# Reshaping a minibinder for a Caulobacter DUF4089 protein

A lone tryptophan sits in the largely helical binding site of the target, a DUF4089 domain-containing protein from Caulobacter.

Target sequence: MALDAETKVFLDLKDQEIAPWTAARAAARDLPLPPEVLPTVIENVALLRAQASLFVSALQERVGGDHADGAPETFQP

Starting minibinder, 79 residues: SIVKLTLNLTKKELKEFVDVVKDLAIENGNPAGISAVLFLDILINEQPEDGKIDFPEVPEKIHEKLEYALEEFKKRKAS

Structure prediction before any mutation:
């Protein structure tokens, strides 16, 4: 399962990139961002990024089947 | 708090649903609704065309706005 380019950009956002990303994406969607709500929206985006990252990681683990490390292949005493 | 979000929508319906969420967010100016639009738009691309969709757990405030929007969406589809 390959991630879409926009999804990858979103998941890889650094904290300082969230504000400009939020503004640009809202503008592209014709979604007004009143200045009084913008800080709350940025906080929500940061939380959603964290949740989306967990969700995508869980999906990739199920679909990919392979895991990097920590496999119980060494369960032999 | 973080809560489970489940939308029993196809990808096509999800695109239409996002428009409803957007309309409500614009009308109310609510930051939770605005955040939901931006979030759903990203996740649509990861969804199968014909499959029903589960979403990540989301903040309770966003979940509430999505639940309200889902009821409005269902009303529009029924009319």
């Amino acid at each position: 399962m390959a991630l879409d380019a926009e999804t990858k950009v979103f998941l890889d956002l650094k904290d300082q990139e969230i504000a400009p990303w939020t503004a640009a994406r809202a503008a592209a969607r014709d979604l007004p961002l009143p200045p009084e709500v913008l800080p709350t929206v940025i906080e929500n985006v940061a939380l959603l990024r964290a949740q989306a990252s967990l969700f995508v990681s869980a999906l990739q683990e199920r679909v990919g089947g392979d895991h990097a490390d920590g496999a119980p292949e060494t369960f032999q005493p | 708090s973080i809560v489970k979000l489940t939308l029993n929508l196809t990808k096509k319906e999800l695109k239409e649903f996002v428009d409803v969420v957007k309309d409500l967010a614009i009308e109310n100016g609510n930051p939770a609704g605005i955040s939901a639009v931006l979030f759903l738009d990203i996740l649509i691309n990861e969804q199968p065309e014909d499959g029903k969709i589960d979403f990540p757990e989301v903040p309770e405030k966003i979940h509430e706005k999505l639940e309200y929007a889902l009821e409005e969406f269902k009303k529009r589809k029924a009319s």

All structures and outcomes here are computed predictions, untested by experiment. Each step alters the working design, the best so far. Target residues are labelled as such; all others are the binder's.

## Phe39 to Met, Glu46 to Thr

Problem: Could you tell me whether this variant loses or gains affinity relative to the start?

Solution: Neither, by prediction, so the start stays. Met39 touches target Leu48 as Phe39 does. The shorter Thr46 gives up hydrogen bonds to target Thr7 and the target's Asp4 backbone, suggesting these are dispensable here.

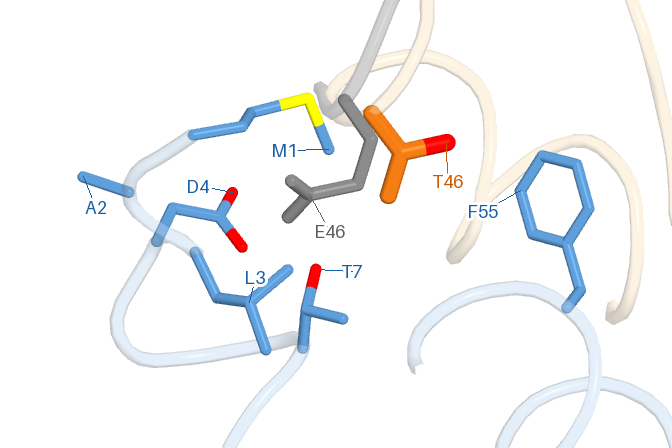
Glu46 to Thr near target Asp4 and Thr7, with the old side chain gray, the new orange and target residues blue. Each close-up shows one of several predicted models, with close polar atoms joined by dashes; the text counts only contacts that most of the models share.

## Asp41 to Trp, Glu46 to Tyr

Problem: Sorry to bother you, but are these changes favourable for binding?

Solution: No, they are predicted to be strongly unfavourable and are dropped. No reliable pose emerges. Tryptophan cannot replace Asp41's salt bridges to target Arg25 and Arg29, though Tyr46 may share the blame.

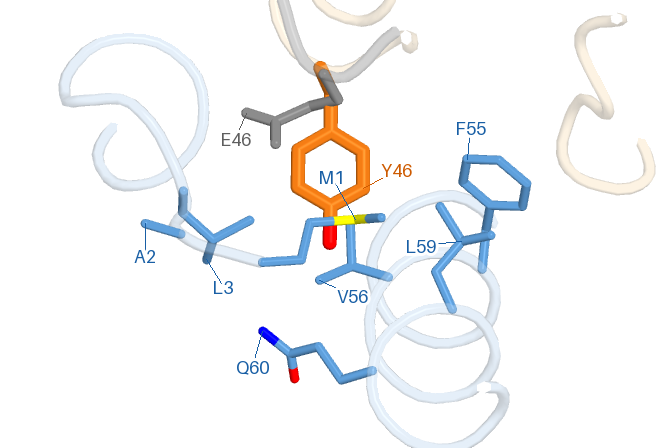
Glu46 to Tyr, with target Leu3, Phe55 and Leu59.

## Ile42 to His, Pro56 to Trp

Problem: Could you kindly say if this version improves on the working design?

Solution: No, predicted binding declines sharply, leaving the pose uncertain. Polar histidine may suit Ile42's niche against target Phe10 and Trp21 poorly, while tryptophan may crowd Pro56's place beside target Gln51 and Phe55.

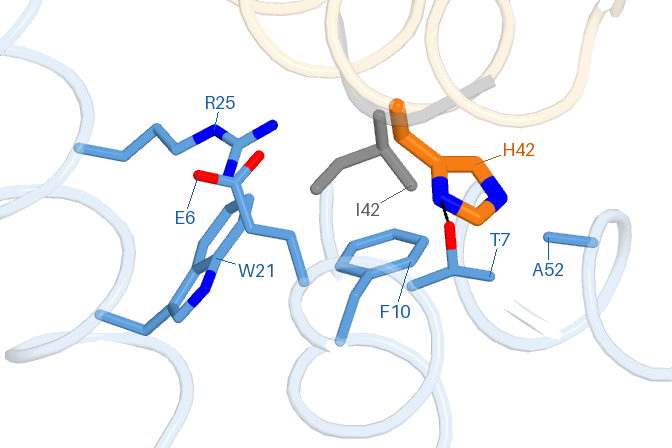
Ile42 to His, with target Thr7, Phe10 and Trp21.

## Leu38 to Ser, Glu46 to Asp

Problem: Is it correct that this variant outperforms the working design?

Solution: No, it underperforms badly in the model, without a dependable pose. Leu38 rests against target Arg25, Ala26 and Leu31, a surface that small, polar serine probably cannot cover. Asp46's shorter reach may also matter.

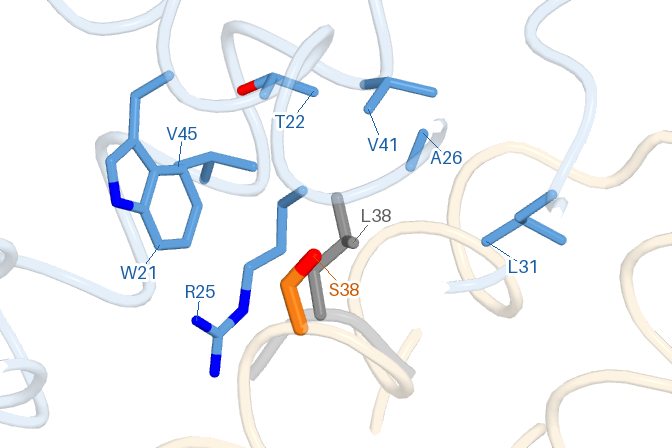
Leu38 to Ser, with target Arg25, Ala26 and Leu31.

## Leu38 to Glu, Ile62 to Val

Problem: Does this pair lose or gain affinity?

Solution: It loses heavily in predicted affinity, and its placement is unresolved. Despite nearby target arginines, position 38 seems to need a nonpolar group. Val62 also trims a side chain touching target Asn44 and Leu48.

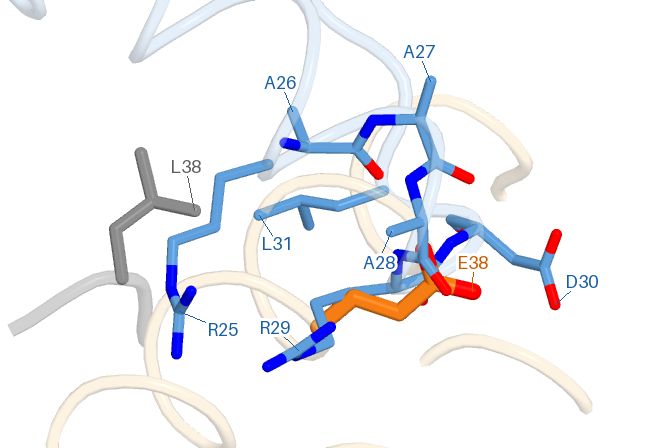
Leu38 to Glu, laid onto the earlier pose beside target Arg25, Arg29 and Leu31.

## Asp41 to Glu, Asn45 to Arg

Problem: Could you say whether these changes favour binding?

Solution: They are predicted to be neutral and are not kept. Glu41 preserves both salt bridges to target Arg25 and Arg29. Arg45 trades hydrogen bonds with target Asp4 and Glu6 for a salt bridge to the former, while Leu38 loses some packing.

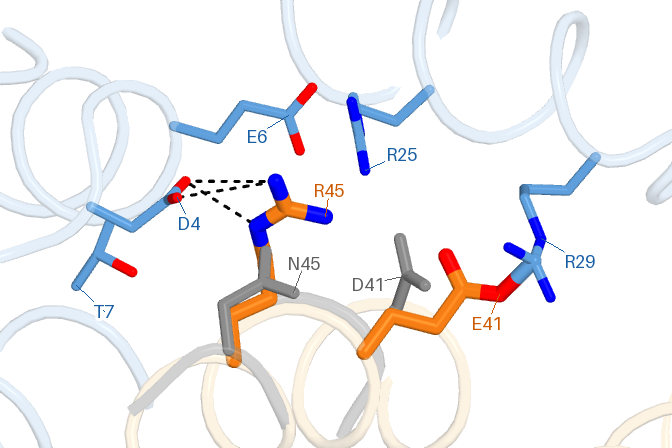
Asn45 to Arg and Asp41 to Glu, with target Asp4, Glu6, Arg25 and Arg29.

## Lys22 to Ala, Ala36 to Gly

Problem: Compared with the working design, does this version bind better?

Solution: Yes, predicted binding improves, and both changes carry forward. Lys22's hydrogen bond to the target's Arg29 backbone disappears, while Asp19 gains a salt bridge to that arginine. Removing the positive lysine may free Asp19 to pair, although Gly36, without lasting target contact, could contribute indirectly.

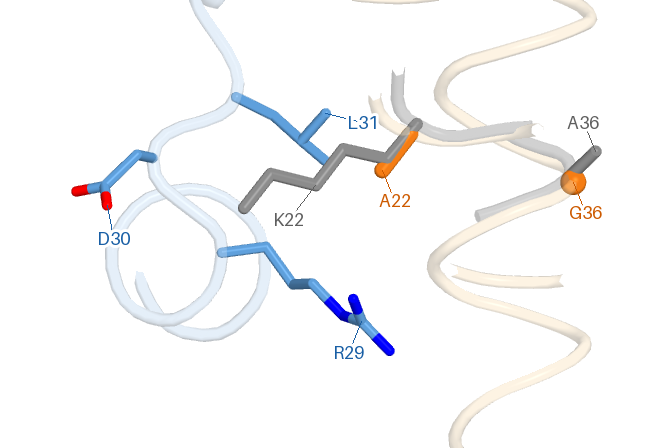
Lys22 to Ala and Ala36 to Gly, with target Arg29 and Leu31.

## Asp19 to Glu, Ile34 to Met

Problem: Is it correct to say this pair outperforms the working design?

Solution: Correct, by prediction, and both are kept. Glu19 retains the bridge to target Arg29. Met34 keeps target Leu31, Leu33 and Val41 and adds target Pro34 and Val37, so its longer, flexible chain may fill this hydrophobic patch better. Neither change is tested alone.

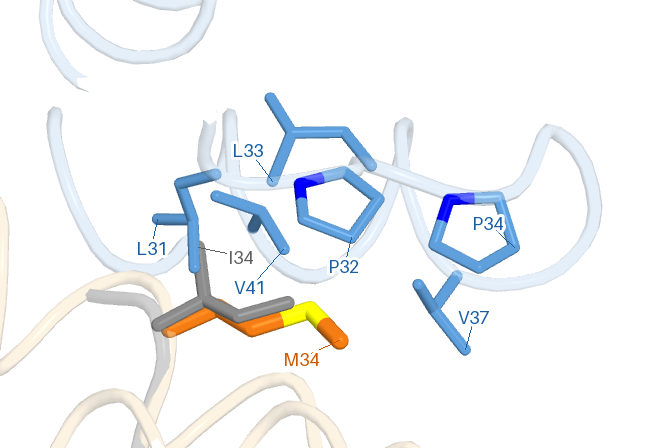
Ile34 to Met among target Leu31, Leu33, Pro34, Val37 and Val41.

## Ile26 to Leu, Ile42 to Leu

Problem: I'd be thankful to know: is affinity lost or gained?

Solution: Predicted affinity falls, so both isoleucines stay. Leu26 still meets target Leu31 and Pro32, but Leu42 loses target Thr7. Isoleucine's branching close to the backbone may fit better there.

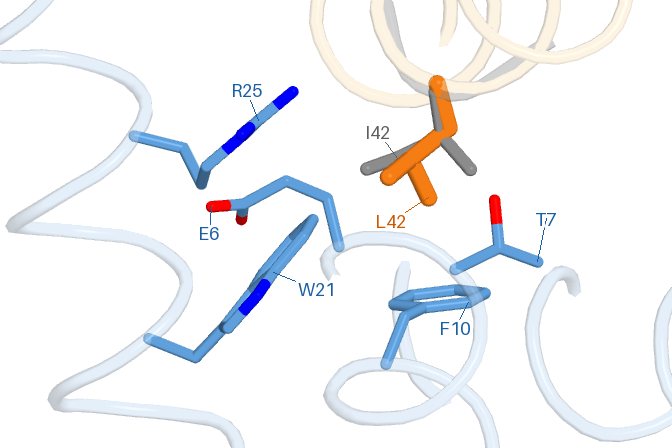
Ile42 to Leu, with target Thr7, Phe10 and Trp21.

## Leu38 to Gln, Asp54 to Asn

Problem: May I ask whether these changes are favourable?

Solution: No, they are modelled as very unfavourable, with no trustworthy pose. Leu38 now also touches target Trp21 and Thr22, and another polar replacement points to a need for hydrophobic packing. Neutralising Asp54, beside target Phe55, could contribute.

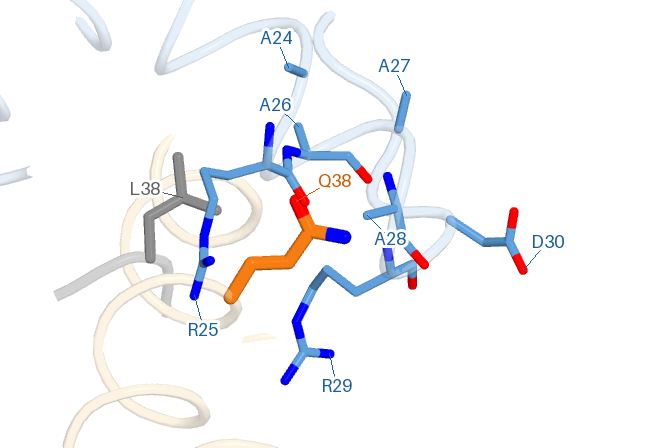
Leu38 to Gln, laid onto the earlier pose near target Arg25, Ala26 and Arg29.

## Ile2 to Asn, Asn45 to Arg

Problem: Could you kindly tell me if binding improves here?

Solution: No, predicted binding is on a par, so the working design stands. Asn2 adds a hydrogen bond to target Gln51. Arg45 pairs with target Asp4 but approaches target Arg25, where repulsion may cancel the gain.

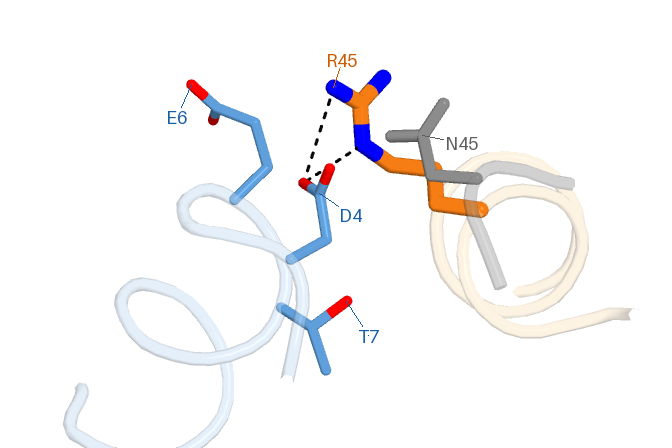
Asn45 to Arg, with target Asp4 and Glu6.

## Pro31 to Val, Ser35 to Phe

Problem: Does this variant outperform the working design?

Solution: No, it is predicted to underperform severely and cannot be placed reliably. Pro31 lies against target Val37 and Thr40, and Ser35 hydrogen-bonds to target Asn44. Phenylalanine lacks the hydroxyl and may be too bulky, while losing proline may reshape the helix.

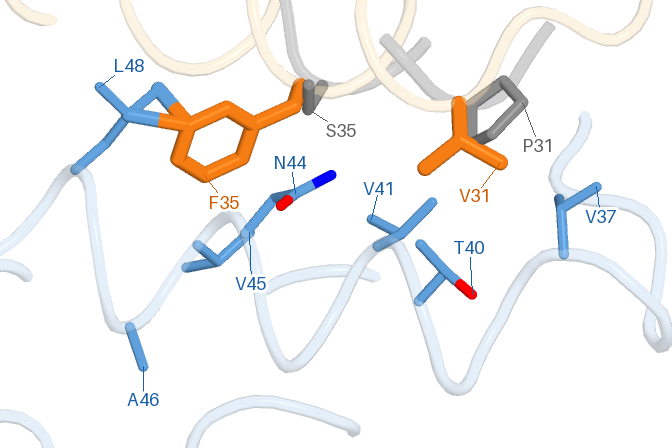
Pro31 to Val and Ser35 to Phe, with target Val37, Thr40 and Asn44.

## Glu46 to Arg, Pro56 to Tyr

Problem: Would you tell me whether this pair loses or gains affinity?

Solution: It loses much predicted affinity. Arg46 still touches target Thr7 but forfeits its hydrogen bonds, and Tyr56 only grazes target Ala52 and Phe55. Since the Thr46 variant tolerates losing those bonds, bulk or positive charge seems a likelier cause.

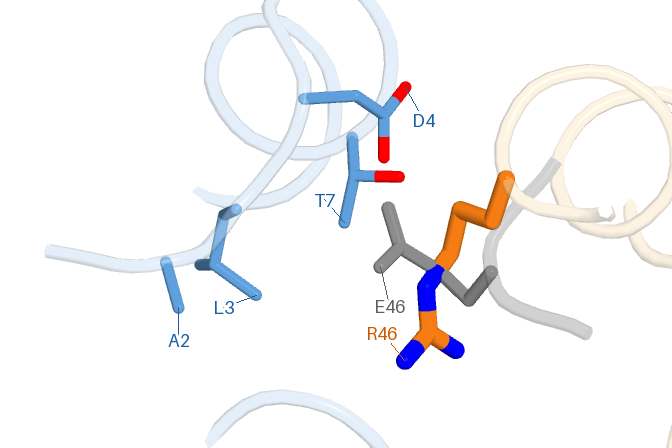
Glu46 to Arg, with target Leu3, Asp4 and Thr7.

## Gln47 to Leu, Pro56 to Ile

Problem: Sorry to trouble you, but do these changes favour binding?

Solution: Yes, they are predicted to be highly favourable, and both join the working design. Neither new residue steadily touches the target, so direct contacts do not explain it. Pro56's packing against target Ala52 and Phe55 goes, while Phe39 gains target Gln51 and Ala52, and Leu43 also reaches that alanine. The interface may be resettling.

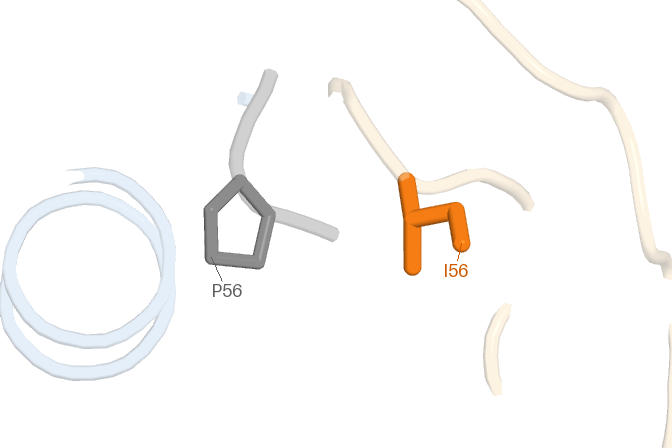
Pro56 to Ile, with the old binder laid onto the new pose and no target residue close enough to draw.

## Asp41 to Asn, Ile53 to Ala

Problem: Does this version improve on the working design?

Solution: No, computed binding declines steeply. Asn41 loses the salt bridge to target Arg29, and Ala53 loses contact with target Phe55. Given the tolerated Glu41, negative charge probably matters, though either loss could dominate.

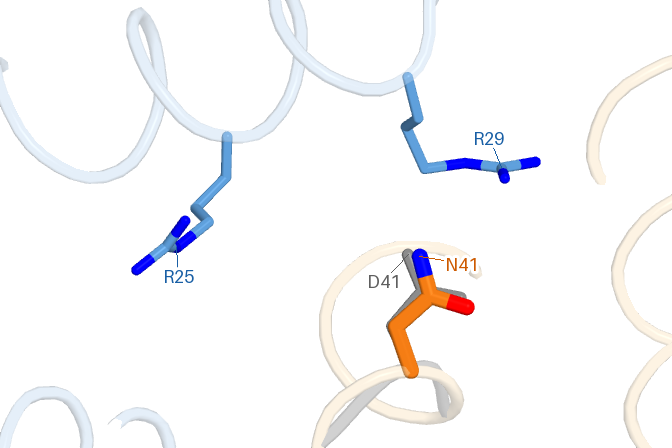
Asp41 to Asn, with target Arg25 and Arg29.

## Phe39 to Tyr, Asn45 to His

Problem: Is it correct that this pair outperforms the working design?

Solution: No, it is predicted to underperform. Tyr39 keeps target Leu48, Gln51 and Ala52, and His45 adds a hydrogen bond to target Glu6. However, Leu38, Ile42 and Leu43 lose packing, so the larger residues may displace their helix.

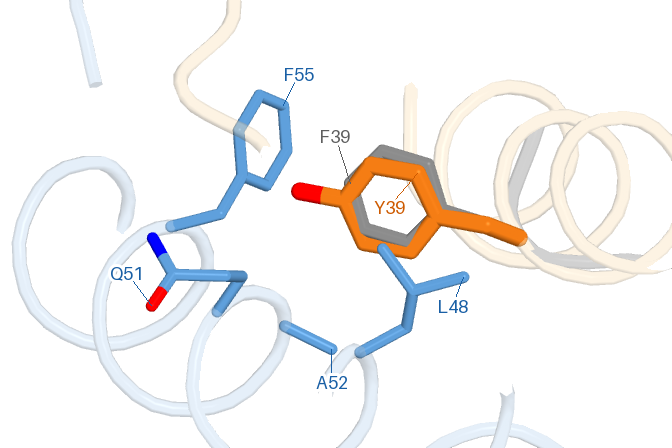
Phe39 to Tyr, with target Leu48, Gln51 and Ala52.

## Glu19 to Ala, Ile42 to Phe

Problem: Could you tell me whether affinity falls or rises?

Solution: Predicted affinity falls greatly. Ala19 cannot bridge to target Arg29. Phe42 leaves target Thr7 and Trp21 for target Leu11, Ala52 and Val56, and hydrogen bonds to target Asp4 vanish. The ring may be too large for isoleucine's niche.

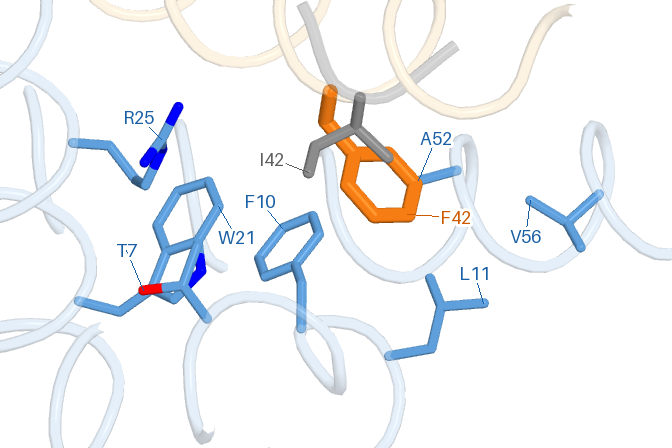
Ile42 to Phe, with target Phe10, Leu11, Trp21 and Val56.

## Lys52 to Arg, Lys61 to His

Problem: Could you say whether these changes are favourable?

Solution: They are neutral in the model and are not adopted. Arg52 loses lysine's contact with target Thr74, apparently a minor one, while His61 preserves the hydrogen bond to target Asn44.

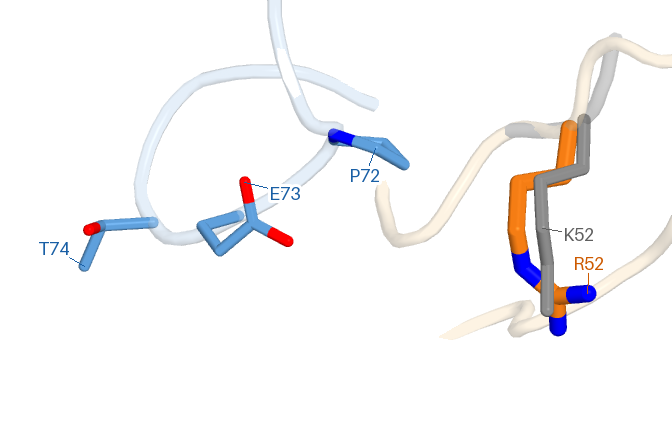
Lys52 to Arg, with target Pro72, Glu73 and Thr74.

## The resulting design

The best design, predicted to bind far better than the start, carries Asp19 to Glu, Lys22 to Ala, Ile34 to Met, Ala36 to Gly, Gln47 to Leu and Pro56 to Ile.

Final sequence: SIVKLTLNLTKKELKEFVEVVADLAIENGNPAGMSGVLFLDILINELPEDGKIDFIEVPEKIHEKLEYALEEFKKRKAS

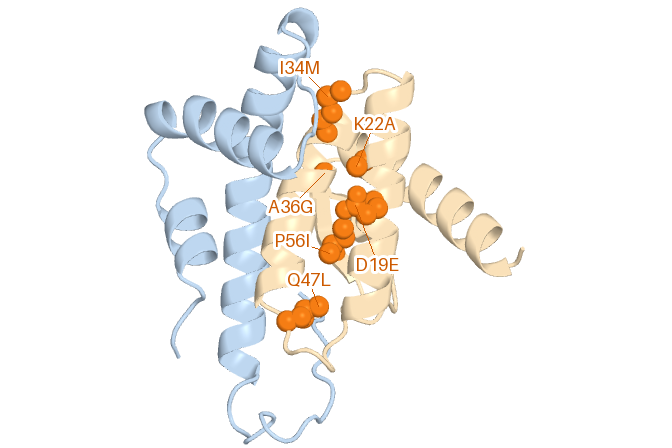
The final complex, target pale blue and binder pale orange, with changed side chains as orange spheres.

## What this target wants

The predictions favour a hydrophobic face on the binder's second helix: flexible Met34 against target Leu31, Leu33 and Val41, aliphatic Leu38 and Ile42 around target Trp21, and nonpolar Phe39 against target Leu48. They also favour acids at positions 19 and 41 for target Arg29, and compact Pro31 and Ser35 beside target Thr40 and Asn44.

Because changes come in pairs, individual effects remain inferences. Still, the predictions argue against polar residues at 38, replacing Ile42, removing either acid's charge, or placing bulky side chains at 35 and 46 or aromatic rings at 56.